The target is an Activator of Hsp90 ATPase homologue 1/2-like C-terminal domain-containing protein from Bacteroidota.

Target sequence: MAKIIRHQFFYSHPQETVWEYLTKPELMEQWLMKNDFQPIIGQDFQFRTNPIPGLNFDGIFYCKVLEIVPFSRLSYSWKSGPGEGKITLDSIVIWELKPTDKGTEVFLEHSGFAKKENLDFYNGLYTGWLEKFDKIKNLLDAAEHGTINA

Starting minibinder sequence: GSLLDRQEERLEAKITKVRYKMIYDNFVIGPDPDGEPTEIQLSLYKGRRGKRKARKEYRKAYRKYKKELKRLDKKLKKLEKQLEKVRKLKALQ

Here is the predicted structure of the unmutated complex.
């Protein structure tokens, strides 16, 4: 039985500003992970974090850009495993942005947790994404004031 | 029987909790994988002394994370061995 992570958030910030935090590597690094993302359909890129050997995770998410609709939609594959070409999680992340009178609605879908061994990542990422959205909010709010507070 | 079923369920729940914490902590701490704060995180601190203190605090948090990960990995291996034994006993029923 496949599990799907779906989250919805609101930011009191313009769509274009929120989009920058999803598509600029230097901004994504501040809330998500070190990366070499490029907004080019078909481009391979990686997120890099700490390995977890006991869970057969080498610390790298291997990604490919699937869709880009400027300011509105971004999707990419999200593959991981123990390394050396082995993949144990093969998933897709979809971001959608909708402008509102007061800011931007952001939708996240992370799907592809089809196998029993993927449920550990489903559980951890489900709540982990929520922490990441809070971090984006803090960065957006701090940038609006022209400085990051100490 | 039902004793082994309850033992299996308890071990599976403990393993799930440990694996959840391993993944969650890894994902949430991810922006500083070497224990170093980002330039934006450092901008929260004033002056050279404040930034030096911030770097020290981030490195301390990363060492705490790595120590906890070692503890969780050891716990996970023990639980997985216990679960394997319970499942082998159930297979004989």
């Amino acid at each position: 039985m496949a599990k799907i992570i779906r989250h919805q958030f609101f930011y009191s910030h313009p769509q274009e500003t929120v989009w920058e935090y999803l598509t600029k590597p230097e901004l994504m690094e501040q809330w998500l992970m070190k990366n070499d993302f490029q907004p080019i359909i078909g481009q391979d890129f990686q997120f890099r974090t700490n390995p977890i050997p006991g869970l057969n995770f080498d610390g790298i998410f291997y990604c490919k850009v699937l869709e880009i609709v400027p300011f509105s939609r971004l999707s990419y594959s999200w593959k991981s495993g123990p390394g050396e070409g082995k993949i144990t999680l093969d998933s897709i992340v979809i971001w959608e942005l909708k402008p509102t009178d007061k800011g931007t609605e952001v939708f996240l879908e992370h799907s592809g947790f089809a196998k029993k061994e993927n449920l550990d990542f489903y559980n951890g990422l489900y709540t982990g994404w929520l922490e990441k959205f809070d971090k984006i909010k803090n960065l957006l709010d701090a940038a609006e004031h022209g400085t990051i507070n100490a | 029987g039902s004793l082994l079923d309850r033992q299996e369920e308890r071990l599976e729940a403990k393993i799930t909790k440990v694996r959840y914490k391993m993944i969650y902590d890894n994902f949430v701490i991810g922006p500083d994988p070497d224990g170093e704060p980002t330039e934006i995180q450092l901008s929260l601190y004033k002056g050279r002394r404040g930034k030096r203190k911030a770097r020290k605090e981030y490195r301390k948090a990363y060492r705490k994370y790595k120590k906890e990960l070692k503890r969780l990995d050891k716990k996970l291996k023990k639980l997985e061995k216990q679960l394997e034994k319970v499942r082998k006993l159930k297979a004989l029923q």

Every structure and outcome below is computed, and none has been confirmed by experiment.

## Design 1: M22L

M22, in the binder's first helix, rests against target I52 and L55. The predicted change in binding for M22L is negligible, so methionine stays. Leucine touches the same pair, which suggests that either hydrophobic side chain suits this patch. New contacts from binder D73 and L76 to target G54 bring no evident benefit.

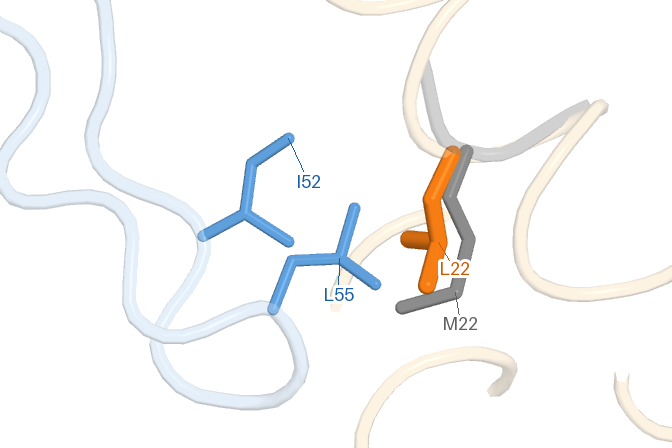
M22L beside target I52 and L55, with the old side chain gray, the new one orange and target residues blue. Here and below, any dashes link polar atoms that lie close in one sampled model; some don't hold up in repeat predictions, and the text doesn't count them.

## Design 2: F27N

F27, also in the first helix, nestles among target L32, W78, L125, G128, W129 and K132, and its backbone hydrogen-bonds to that lysine. With F27N, predicted affinity declines steeply from the parent sequence. The variant cannot be placed reliably, probably because a small polar amide is a poor match for this largely hydrophobic pocket.

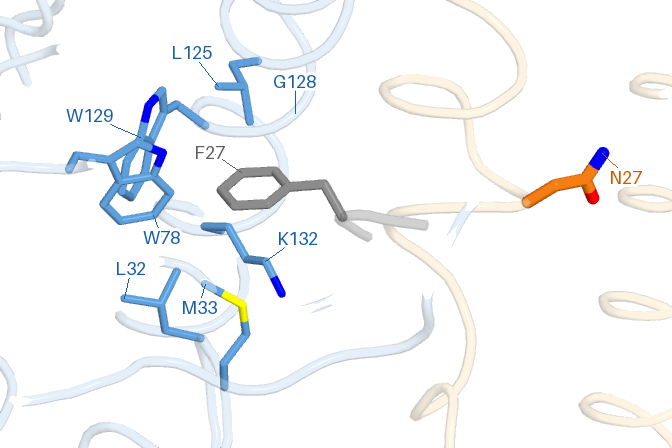
F27N laid onto the parent's pose, among target L32, M33, W78, L125, G128, W129 and K132.

## Design 3: P31L

P31, in the loop after the binder's first helix, touches target L32. Where P31L is made, predicted affinity climbs, and this design becomes the parent sequence. The backbone of binder L31 hydrogen-bonds to target N50, while binder T38 and I40 shift from target Q30 to E29. Replacing proline frees a backbone NH and loosens the loop, which may matter more than the leucine side chain itself.

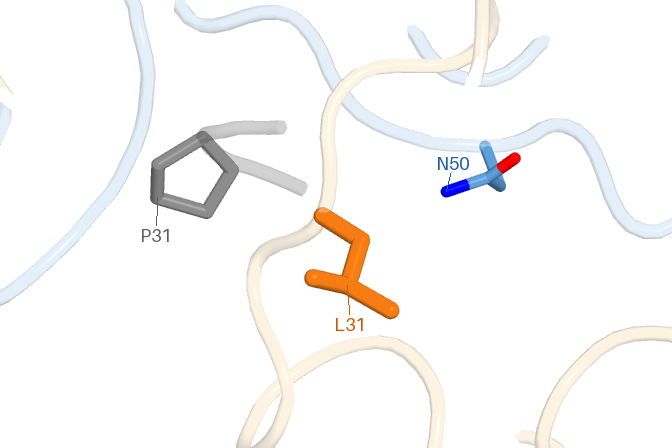
P31L beside target N50, with the old binder laid onto the new pose.

## Design 4: F27H+L44Y

Binder F27 fills the hydrophobic pocket, and L44, in the second helix, lies against target Q30. The computed effect of F27H+L44Y is a large decrease in binding. No dependable pose emerges. Histidine's smaller, more polar ring is a likely cause, though the tyrosine may contribute.

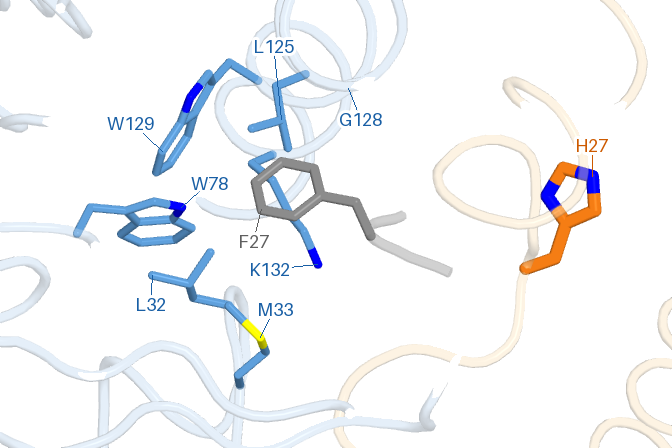
F27H laid onto the parent's pose, among target L32, M33, W78, L125, G128, W129 and K132.

## Design 5: Q41N

Q41, in the binder's second helix, leans on target E29. Modelled affinity for Q41N falls far below that of the parent sequence. Asparagine only grazes target Q30, and binder P33 loses contact with target N50. The amide is retained but sits one carbon closer to the backbone, so reach appears to matter.

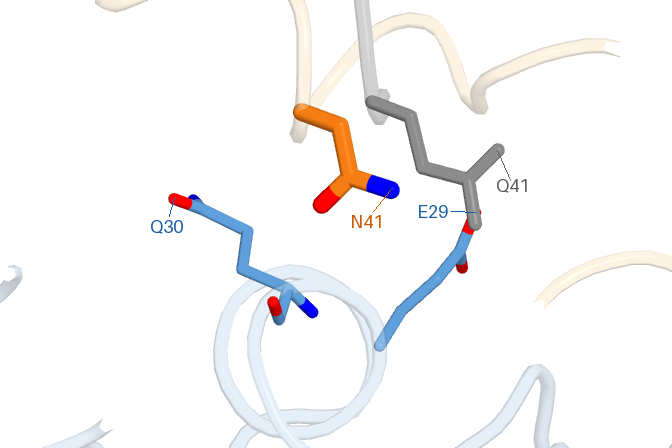
Q41N beside target E29 and Q30.

## Design 6: F27S

The ring of binder F27 contacts the target's pocket leucines and tryptophans. Where F27S is made, expected affinity drops sharply. The bound arrangement becomes uncertain, plausibly because serine supplies neither the bulk nor the nonpolar surface of the ring.

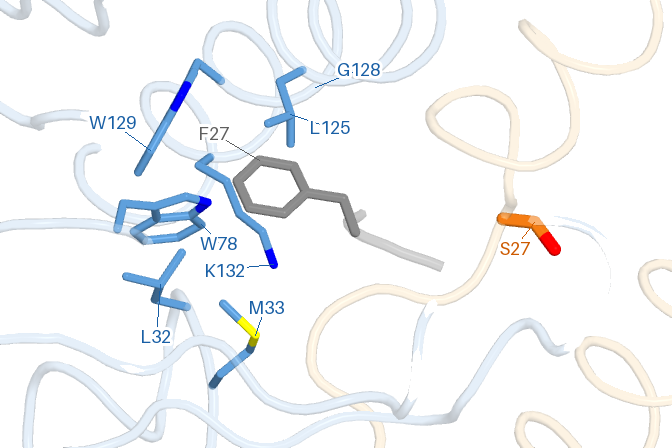
F27S laid onto the parent's pose, among target L32, M33, W78, L125, G128, W129 and K132.

## Design 7: F27Y+L31F

Binder F27 occupies the pocket, while L31 in the loop bonds through its backbone to target N50. The predicted result of F27Y+L31F is a large loss of binding. Both new residues keep those contacts, although binder P33 and L44 part from target N50 and Q30, respectively. Burying tyrosine's hydroxyl could be costly, or phenylalanine could disturb the loop; this design cannot separate the two.

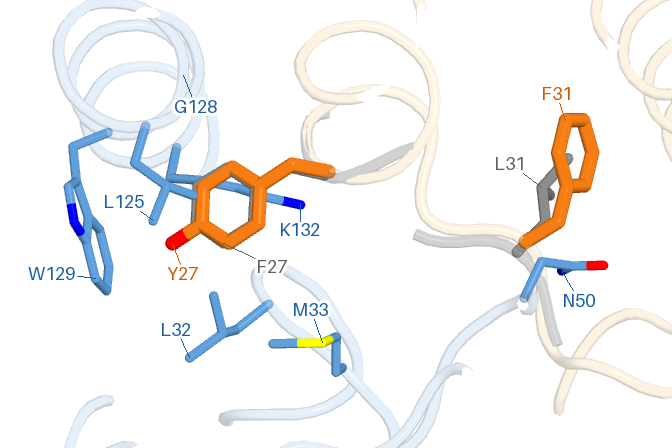
F27Y+L31F with target L32, M33, N50, L125, G128, W129 and K132.

## Design 8: N26F+Y62T

N26, in the binder's first helix, hydrogen-bonds to the backbone of target N50 and touches I52. Binder Y62, in the third helix, just brushes target N50. With N26F+Y62T, computed affinity declines markedly from the parent sequence.

Phenylalanine meets target T49, I52, F57 and F61 but cannot make the side-chain hydrogen bond, and threonine has no lasting contact. Added hydrophobic packing may not repay a lost polar anchor, though either change could be responsible.

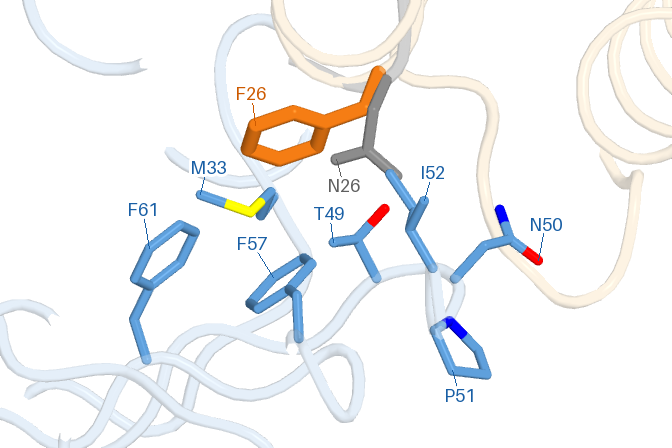
N26F among target M33, T49, N50, P51, I52, F57 and F61.

## Design 9: K66T

K66, in the binder's third helix, makes only glancing contact with target N50. Where K66T is made, predicted affinity is preserved, and the parent sequence stays as it is. Threonine makes no consistent target contact, suggesting that the lysine contributes little.

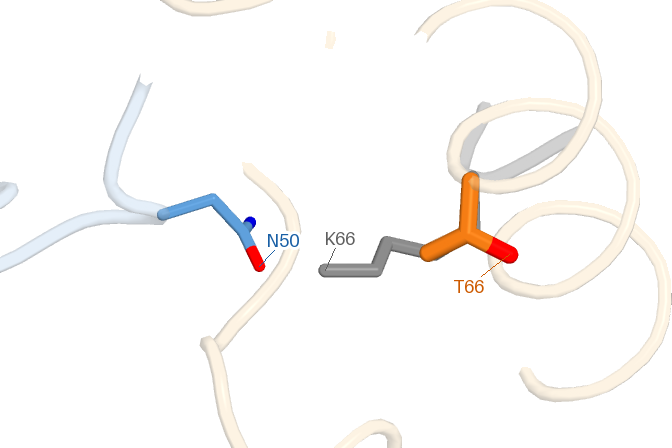
K66T near target N50.

## Design 10: P33S

P33, in the binder's loop, sits against target T49 and N50. The modelled change in binding for P33S is a large decrease. There is no trustworthy pose to inspect, but serine may give up both the packing and the rigidity of the ring. Prolines in the same loop can evidently play different roles.

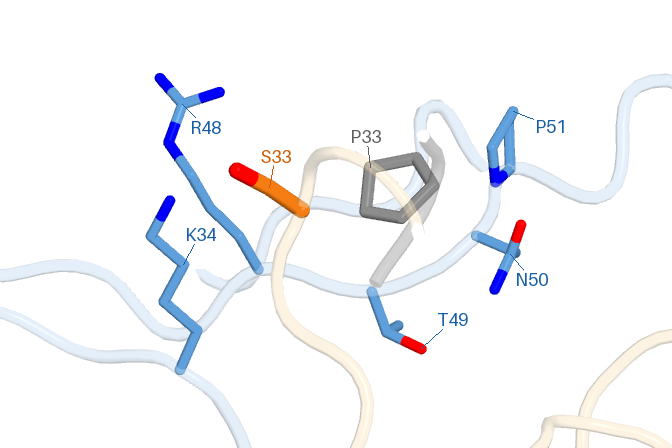
P33S laid onto the parent's pose, near target K34, R48, T49, N50 and P51.

## Design 11: R19D

R19, in the binder's first helix, lies along target L55 and forms a salt bridge with target D120. Predicted affinity for R19D is far lower than for the parent sequence. Aspartate touches both residues but puts a negative charge beside D120, so repulsion probably replaces attraction. A new salt bridge between binder D34 and target K34 does not make up the difference.

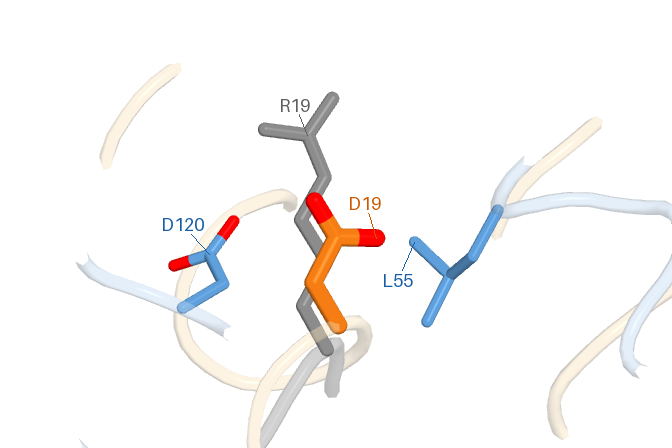
R19D beside target L55 and D120.

## Design 12: F27E

Binder F27 has mostly nonpolar target neighbors, along with the positively charged K132. Where F27E is made, computed affinity plunges. The binder finds no convincing placement, and the cost of burying a carboxylate likely outweighs any attraction to the lysine.

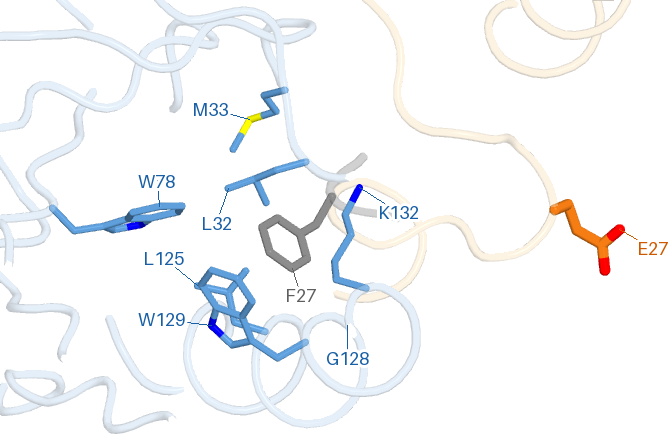
F27E laid onto the parent's pose, among target L32, M33, W78, L125, G128, W129 and K132.

## Design 13: Y24A+V28L

In the binder's first helix, Y24 covers target T127, G128 and E131 and hydrogen-bonds to the glutamate. Binder V28 touches target E131 and bonds through its backbone to K132. The expected effect of Y24A+V28L is much weaker binding.

Alanine contacts only target G124, while leucine keeps E131 but loses the backbone bond. Binder Y20 also loses its hydrogen bond to target T127. Removal of the aromatic ring is a plausible cause, but it is not tested alone.

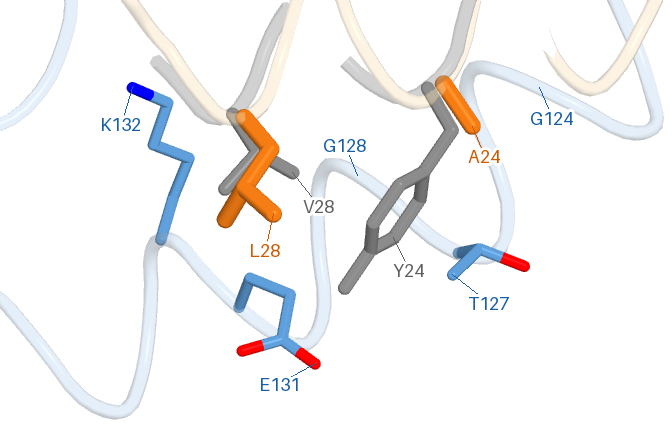
Y24A+V28L with target G124, T127, G128, E131 and K132.

## Design 14: I40G+L69Q

I40, in the binder's second helix, rests on target E26 and E29. Binder L69, in the third, skims target P51 and I52. With I40G+L69Q, predicted affinity improves over the parent sequence, and both changes are carried forward.

The glycine backbone hydrogen-bonds to target E29 and Q30. Binder Q41 gains a bond to the backbone of target E29, and binder S43 gains one to target Q30. Removing a bulky side chain may let the helix settle against this polar patch. Binder Q69 scarcely reaches target I52, though a contribution from it cannot be excluded.

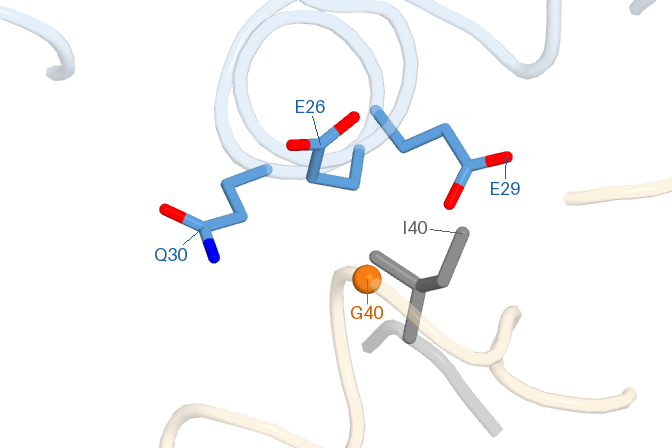
I40G beside target E26, E29 and Q30.

## Design 15: T38A

T38, in the binder's loop, hydrogen-bonds to target E29 and touches target K34. Where T38A is made, modelled affinity holds steady, and threonine stays. Alanine retains only packing against E29. The lost bond may be worth little, or new contacts, including one from the backbone of binder L31 to target T49, may offset it.

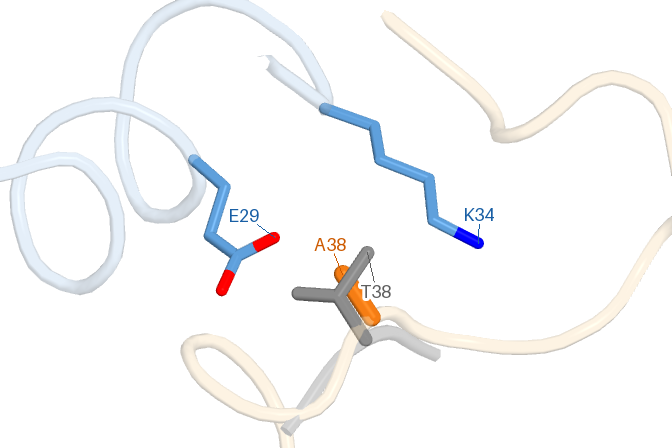
T38A beside target E29 and K34.

## Design 16: Y24F+V28R

Binder Y24 and V28 both contact target E131, with the tyrosine supplying a hydrogen bond. The predicted binding change for Y24F+V28R is essentially none, so the parent sequence stands. Phenylalanine loses that bond but still covers target T127, G128 and E131, and arginine keeps valine's contacts. Set beside Y24A+V28L, this suggests that the ring matters more than its hydroxyl, although both designs carry a second change.

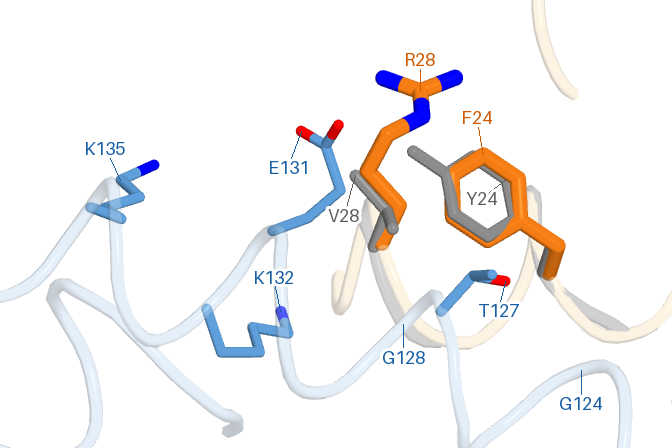
Y24F+V28R with target G124, T127, G128, E131, K132 and K135.

## What the predictions favor

The best design carries P31L+I40G+L69Q. It has a confidently modelled interface and is predicted to bind far better than the starting sequence.

Final sequence: GSLLDRQEERLEAKITKVRYKMIYDNFVIGLDPDGEPTEGQLSLYKGRRGKRKARKEYRKAYRKYKKEQKRLDKKLKKLEKQLEKVRKLKALQ

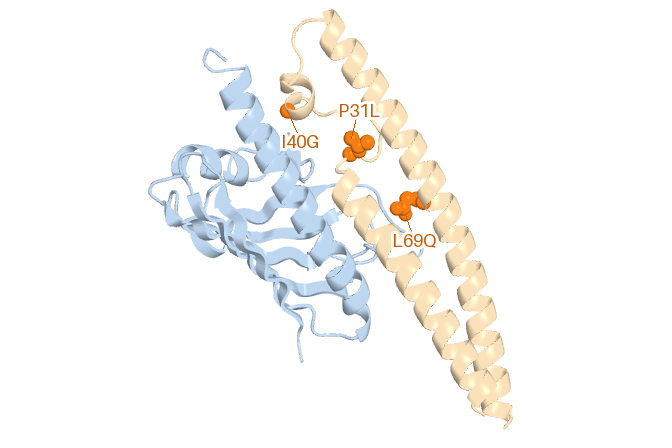
The final complex, with the target pale blue, the binder pale orange and the changes P31L+I40G+L69Q as orange spheres.

On the binder's first helix, the predictions favor phenylalanine at position 27 for the pocket around target W78 and W129, and a positive residue at 19 opposite target D120. Paired changes point more tentatively to an aromatic ring at 24 and a hydrogen-bonding amide at 26.

In the binder's loop and second helix, they favor leucine at 31 with its backbone free to bond to target N50, proline at 33 and glutamine's reach at 41. Glycine at 40, tested only alongside L69Q, appears to suit target E29 and Q30. Binder positions 22, 38 and 66 tolerate the substitutions tried.

The predictions argue against small polar or charged residues in the pocket, an acid facing target D120, serine at binder position 33 and a shorter amide at 41.